Q: What is the target, and where is its site?

A: It is a 2Fe-2S ferredoxin-type domain-containing protein from Pseudomonadota. The site spans a cysteine-bearing loop, an acidic helix with the loop after it, and the end of the chain. Every structure and every effect on binding discussed here is computed, not measured.

Q: The target sequence is: MISIFATDRSGVEHAIEGDAARSLMRNLKDIGGLAIPAICGGSRSCGTCHVHVDPAWYAKLAAPSMEEVELIEDAPAYQAGASRLSCQIRLDETLSGIRVTLVASD

The starting design, a 65-residue minibinder with two helices, is: NYRIILKIYRIIRRMQIAITKFLEELYENDDDDDDEEILEKFRLLIKNMRRSIRKIYRLLRRLLR

Here is the predicted structure of the unmutated complex.
């Protein structure tokens, strides 16, 4: 069991008891019930799973691939050091407590 | 510049994947009750594609300078 703290677009924080077998996006959308369009289904092709990761937690993540950065760097909400595609984040026990914020739909 | 051309190619490929995924979902989900949700997803898809096309235009300008 992995704890996830997600702030939605209205500023409300949700505590989600996550499943490490799923990506962060699937935990936010399917378990947490948060509004993530996920148009490409996690194929790293649409950017609709874009979140801001709290800086302390961002530092613990593996670096995003060049393809991920290219996809989101032009998004209005892009913030270096915080922006990730949640479909590209695999959870494990070291990430329990991760804090993220949903960004506005582009 | 070879790197600019590759970047344009990757943008086009990503747009193709997103369109294909949308069409697959549309084809599999033939329920009239979901029309507004489908239209909203389409609107977001188009919005993302417009941003991608503007980026391609900027990259082409750099390539042809």
């Amino acid at each position: 069991m992995i704890s996830i703290f997600a702030t939605d677009r209205s500023g409300v924080e949700h505590a989600i008891e996550g499943d490490a077998a799923r990506s962060l996006m699937r935990n936010l959308k399917d378990i947490g019930g948060l509004a993530i369009p996920a148009i490409c289904g996690g194929s790293r092709s649409c950017g609709t799973c874009h979140v801001h990761v709290d800086p302390a937690w961002y530092a613990k993540l593996a670096a995003p691939s060049m393809e991920e950065v290219e996809l989101i760097e032009d998004a209005p909400a892009y913030q270096a050091g915080a922006s990730r595609l949640s479909c590209q984040i695999r959870l494990d026990e070291t990430l329990s407590g991760i804090r993220v914020t949903l960004v506005a739909s582009d | 510049n070879y790197r600019i051309i590759l970047k344009i190619y990757r943008i086009i490929r990503r747009m193709q994947i997103a369109i294909t995924k949308f069409l697959e979902e549309l084809y599999e989900n033939d329920d009239d009750d979901d029309d507004e949700e489908i239209l909203e997803k389409f609107r977001l898809l188009i919005k993302n594609m417009r941003r991608s096309i503007r980026k391609i235009y900027r990259l082409l300008r750099r390539l042809l300078r």

It has no reliable pose, so its contacts are unknown. Can I order the binder replacements R10->A/I17->T/N48->G without worrying about losing binding?

A: No, binding is predicted to drop. This variant lacks a reliable pose too, so contacts cannot say why.

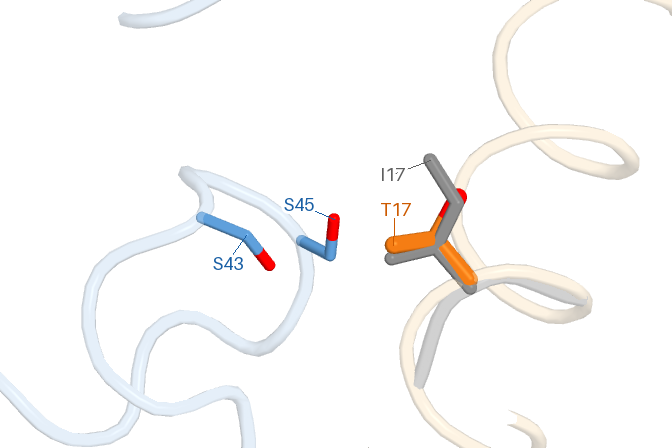
I17->T near target S43 and S45, with the old side chain gray, the new one orange and target residues blue. Here and below, any dashes link polar atoms that lie close in one sampled model; a bond that most other predictions lack is treated as absent in the text.

Q: Is it true that R10->K/N48->V, made on the start, would leave binding unaffected?

A: Yes, essentially unaffected in the prediction, so the start stays. A pose does emerge, with K10 grazing target E67 and V48 resting against target C46.

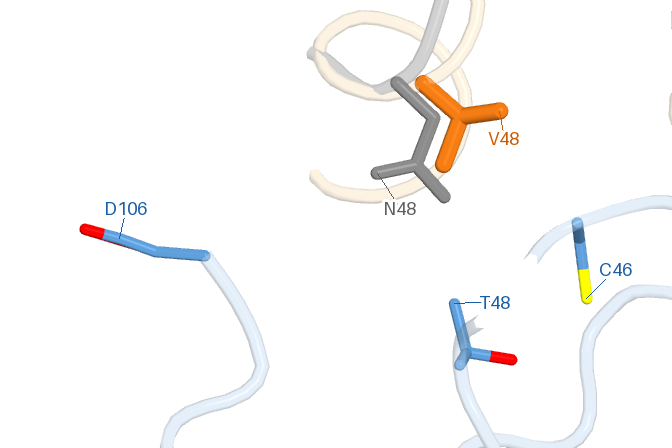
N48->V near target C46, T48 and D106.

Q: How would you tag K21->D/K47->R/R62->E against the start: better, worse or tie?

A: Worse, as computed. Two positive side chains turn negative, which may suit an acidic site poorly, but no dependable pose supports that guess.

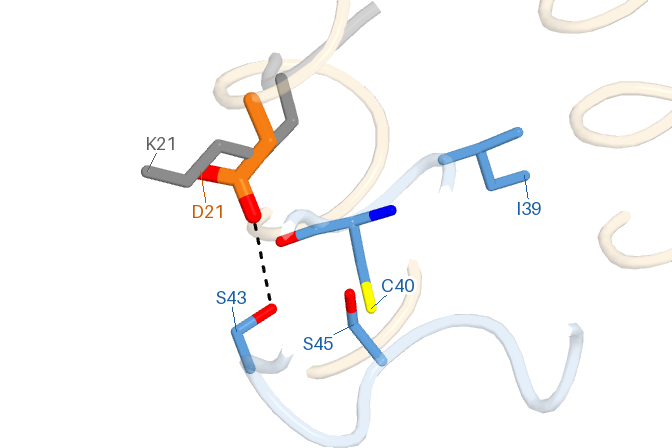
K21->D near target I39, C40, S43 and S45.

Q: Is R14->K/K41->A/R58->L, spread over both helices, harmful or helpful?

A: Harmful, the prediction suggests. The binder still has no clear placement, so the cause is open.

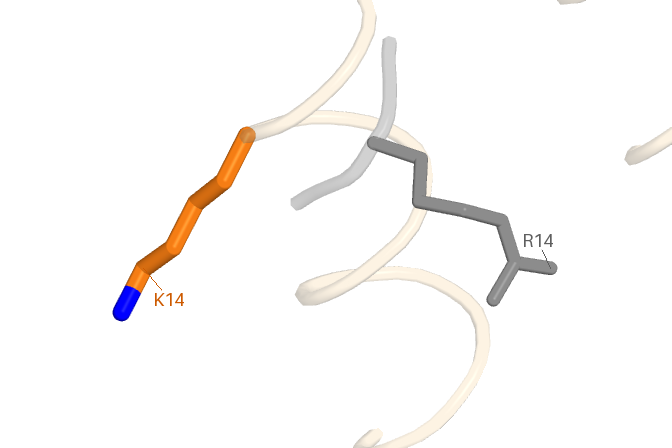
R14->K, with the old binder laid onto the new pose and no target residue close enough to draw.

Q: Is R14->E/K21->E, both in the first helix, a stronger binder than the start?

A: No, it is predicted to be weaker. Added negative charge is again a possible reason, though there are no trustworthy contacts to check.

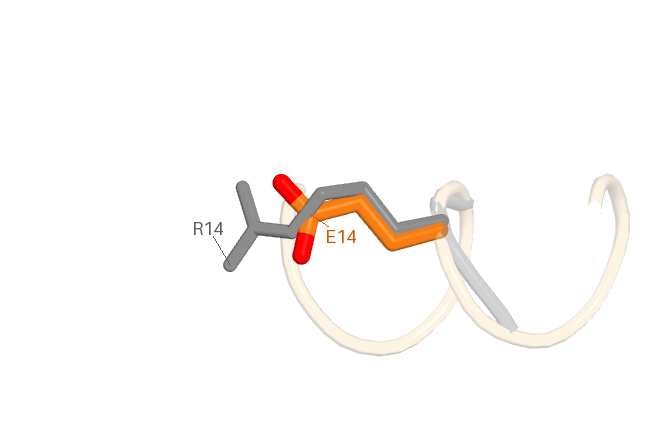
R14->E, with the old binder laid onto the new pose and no target residue within drawing range.

Q: Can I order N48->I/K55->S, both in the second helix, without risking binding?

A: Yes, binding is expected to improve, and this becomes the best design so far. I48 packs against target C46, and S55 hydrogen-bonds to target D74. A nonpolar contact and a short polar one plausibly anchor the helix at two points, though neither is tested alone.

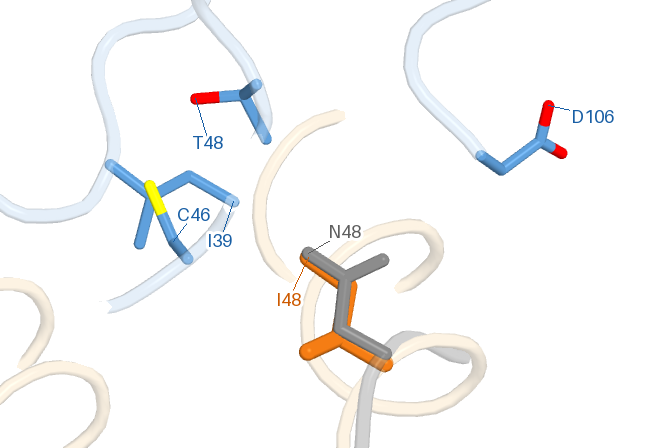
N48->I near target I39, C46, T48 and D106.

Q: Binder R14 now lies against target S45 and L71 and forms a salt bridge with E70. Binder I38, R43 and R65 have no lasting contacts. Would R14->F/I38->V/R43->E/R65->Q leave binding unaffected?

A: No, predicted binding drops sharply, and the pose becomes uncertain. Phenylalanine cannot keep the salt bridge, but any of the four replacements could contribute.

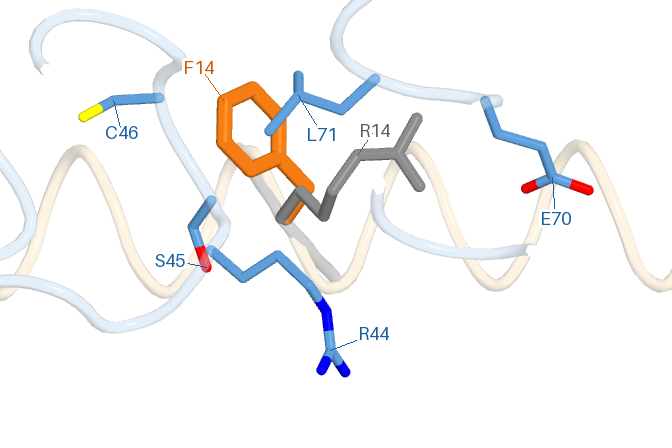
R14->F near target S45, E70 and L71, with the variant laid onto the earlier design's pose.

Q: Besides R14's contacts, binder K21 touches target C40, and S55 bonds to target D74. Is R14->F/K21->D/S55->K better, worse or a tie?

A: Far worse by prediction, with no settled pose. Three contacting residues change together, so the blame cannot be divided.

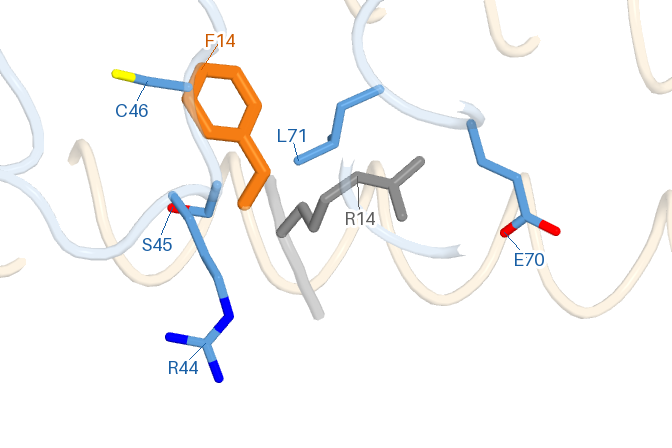
R14->F near target R44, S45, C46, E70 and L71.

Q: Binder A18 brushes target I39, C40, S45 and C46, I48 meets target C46, and R51 meets target P76. Is A18->T/I48->M/R51->F harmful or helpful?

A: Very harmful, as modelled, and no reliable pose remains. Threonine may crowd the target loop where alanine fits, though the other two replacements could matter as much.

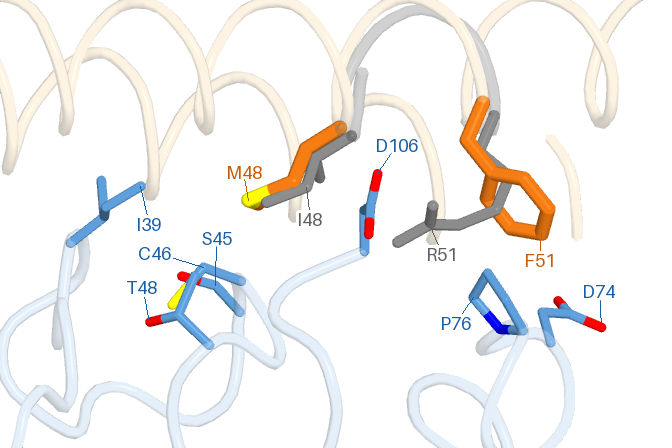
R51->F and I48->M near target C46, D74, P76 and D106.

Q: Binder K47 packs against target D106 and forms a salt bridge with it, R14 still pairs with target E70, and D32 and L60 have no steady partners. Is R14->F/D32->G/K47->R/L60->I stronger than the best design so far?

A: No, it is predicted to be much weaker, without a clear pose. Disturbing two salt bridges at once may be the cause.

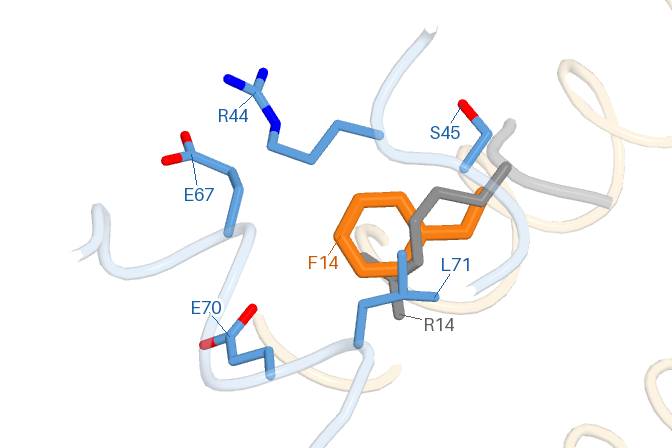
R14->F near target S45, E67, E70 and L71.

Q: Binder L26 and F42 make no lasting target contact, while K47 holds target D106. Can I order L26->V/F42->A/K47->R without fear of losing binding?

A: Yes, predicted binding improves, and all three are carried forward. R47 lies against target D106 without the salt bridge, and V26 and A42 gain no partners, so the contacts do not explain the gain.

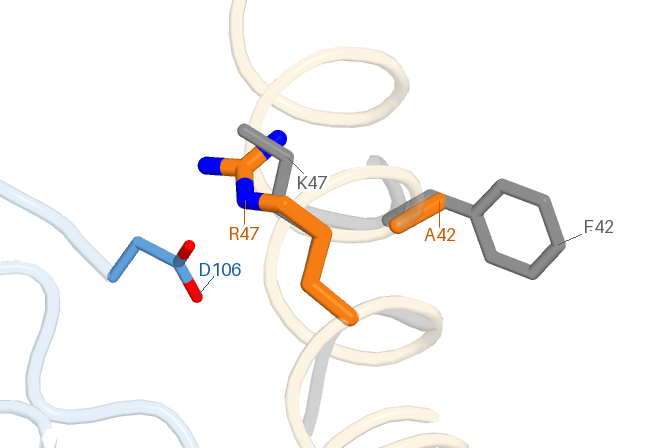
K47->R and F42->A, shown with target D106.

Q: In that design, binder R10 forms a salt bridge with target E70, I48 sits on target C46, and R58 grazes target D74. Is it true that R10->K/I48->L/R58->K would leave binding unaffected?

A: No, computed binding falls steeply and the pose is lost. Every charge is preserved, which suggests that side-chain shape or hydrogen-bonding geometry matters somewhere among these positions.

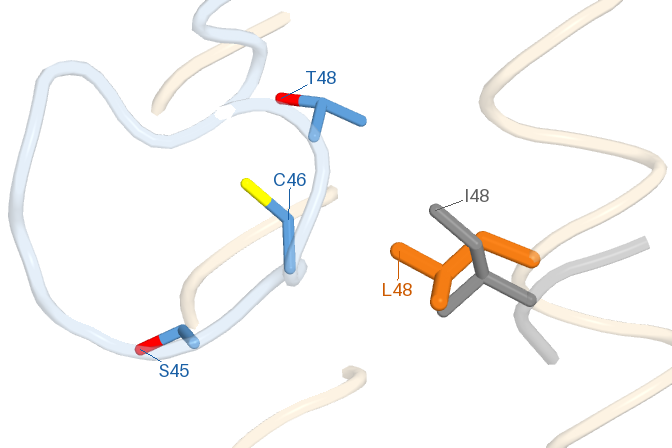
I48->L near target S45, C46 and T48.

Q: Neither I11 nor R50 of the binder steadily touches the target. Tag I11->L/R50->E as better, worse or tie.

A: Worse, in the prediction. The new residues find no partners either, but binder K41 loses its packing with target P37, and I48 with target C46. The effect may be indirect, through a shift in how the helices sit.

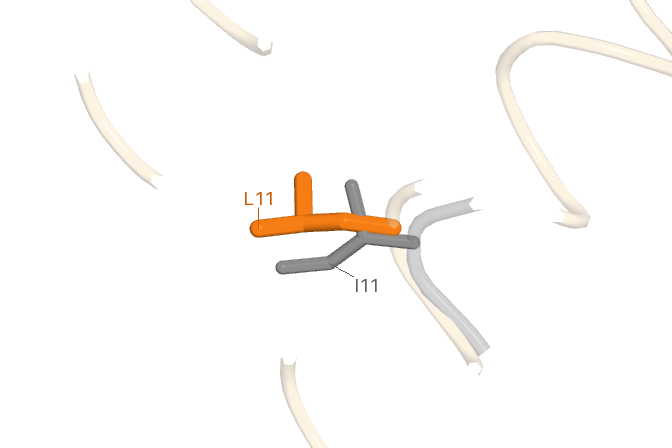
I11->L, with no target residue near enough to draw.

Q: Binder R10, R47 and I48 contact target E70, D106 and C46, respectively. Is R10->N/R47->I/I48->Y harmful or helpful?

A: Strongly harmful, it appears from the prediction, leaving no dependable pose. Two positive charges beside target acids disappear, and tyrosine may be too bulky for position 48.

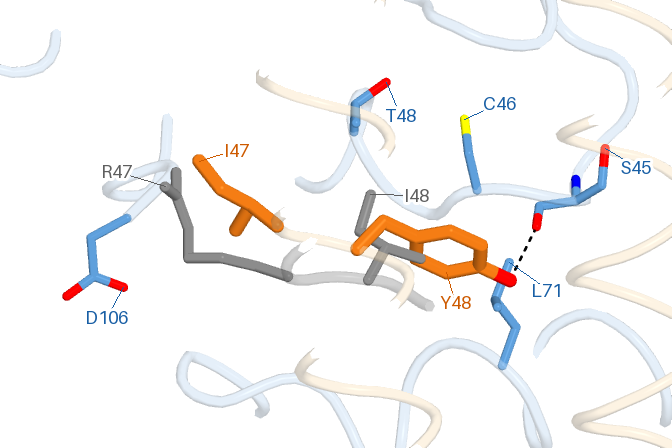
I48->Y and R47->I near target C46, T48, L71 and D106.

Q: Binder Y2, in the first helix, and D30, in the loop, have no stable target contacts. Is Y2->M/D30->E stronger than the best design so far?

A: No, it is predicted to be equivalent and is not kept. Neither new residue engages the target, which probably explains the tie.

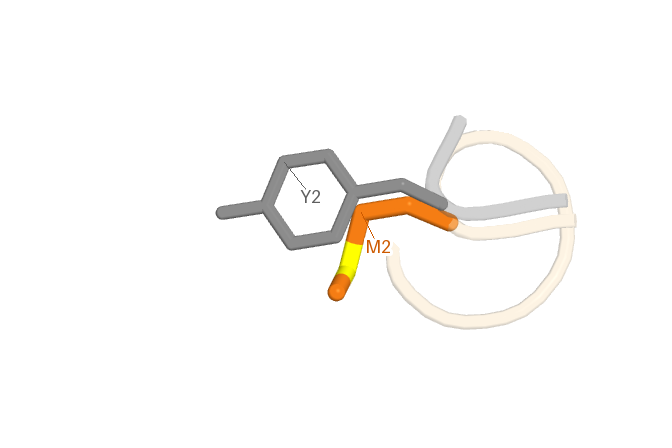
Y2->M, with no target residue in drawing range.

Q: Binder R14 still touches target S45 and L71 and pairs with E70, while E25 and S52 lack steady partners. Can I order R14->F/E25->S/S52->H without worrying about binding?

A: Yes, binding is predicted to improve greatly, making this the best design so far. F14 packs against target E67, E70 and L71, while S25 grazes target I39 and H52 grazes target L71. Elsewhere, binder K7 gains packing with target E70 and a salt bridge with E73, R10 reaches target M66, and I48 leaves target C46.

The ring plausibly covers the leucine and the nonpolar stems of the glutamates. Yet R14->F also appears in three rounds with large predicted losses, so its value seems to depend on the surrounding sequence, and it cannot take sole credit.

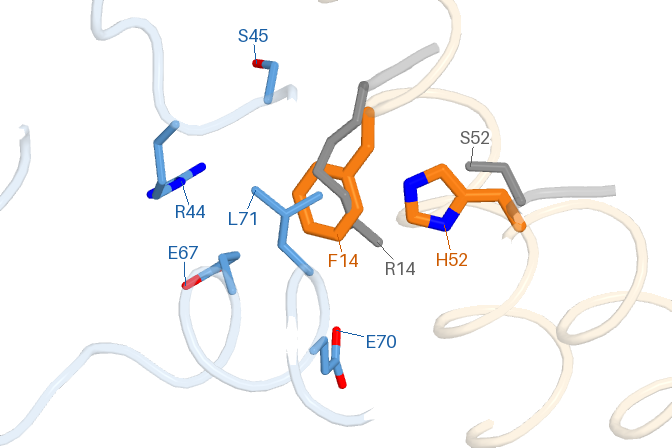
R14->F and S52->H near target S45, E67, E70 and L71.

Q: Binder A18 now packs against target S45 and C46, and K21 against target C40 and S43. Binder K41 touches target P37 and I39 and hydrogen-bonds to the P37 backbone, but sits near the like charge of target K29. Would A18->G/K21->V/K41->E leave binding unaffected?

A: No, modelled binding drops heavily, and the pose becomes unreliable. Any relief of charge repulsion is probably outweighed by disturbing three residues that hold the target loop. Glycine may also loosen the helix.

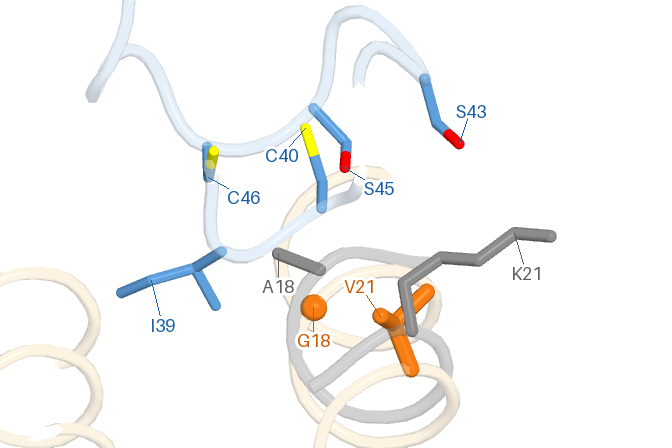
K21->V and A18->G near target C40, S43, S45 and C46.

Q: Binder L6, Q16 and E28 in the first helix, and R65 at the chain's end, make no steady target contact. Is L6->G/Q16->I/E28->N/R65->Q better, worse or a tie?

A: Better, as predicted, and all four are kept. None gains a lasting contact, so the interface offers no direct explanation.

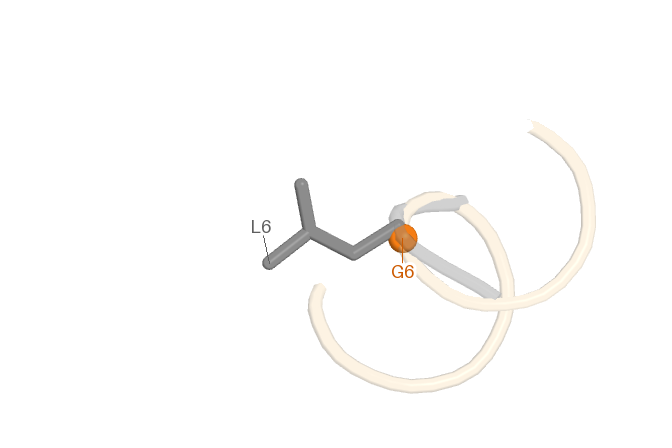
L6->G, with no target residue close enough to show.

Q: Which design is best overall?

A: The one from that round, which is predicted to bind far better than the start and has a confidently modelled interface. It carries L6->G/R14->F/Q16->I/E25->S/L26->V/E28->N/F42->A/K47->R/N48->I/S52->H/K55->S/R65->Q.

Its sequence is: NYRIIGKIYRIIRFMIIAITKFLESVYNNDDDDDDEEILEKARLLIRIMRRHIRSIYRLLRRLLQ

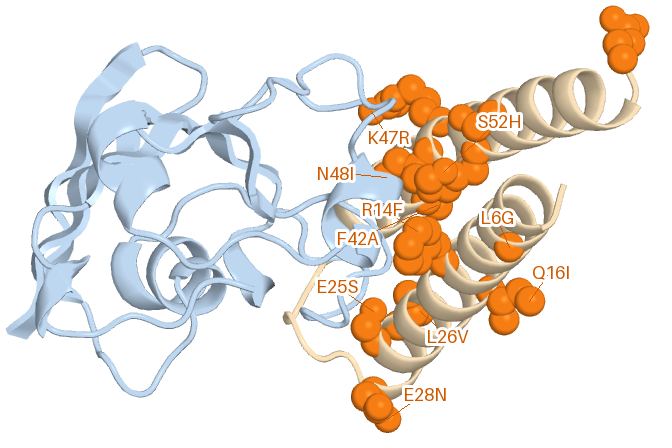
The whole final complex, with the target pale blue, the binder pale orange and side chains that differ from the start as orange spheres.

Q: What does this target want from a binder?

A: The predictions favor close packing on the cysteine-bearing loop, flanked by positive side chains facing the target's acids. Nonpolar binder residues I17, A18, F22, L44 and L45 together cover target P37, I39, S45, C46 and T48, helped along that loop by the long lysines at 21 and 41.

On the acidic side, they favor binder K7 and R10 for salt bridges with target E73 and E70, and, in this sequence context, an aromatic F14 against target L71. Target D74 takes a hydrogen bond from the small, polar S55 and a salt bridge from R58. Target D106 meets binder R47, the branched, nonpolar I48 and a salt bridge from R51.

The predictions argue against acids at binder positions 21 and 41, against giving up R10 or A18, and against leucine, methionine or tyrosine at 48. Each warning comes from replacements made in groups, so it applies most firmly to those combinations.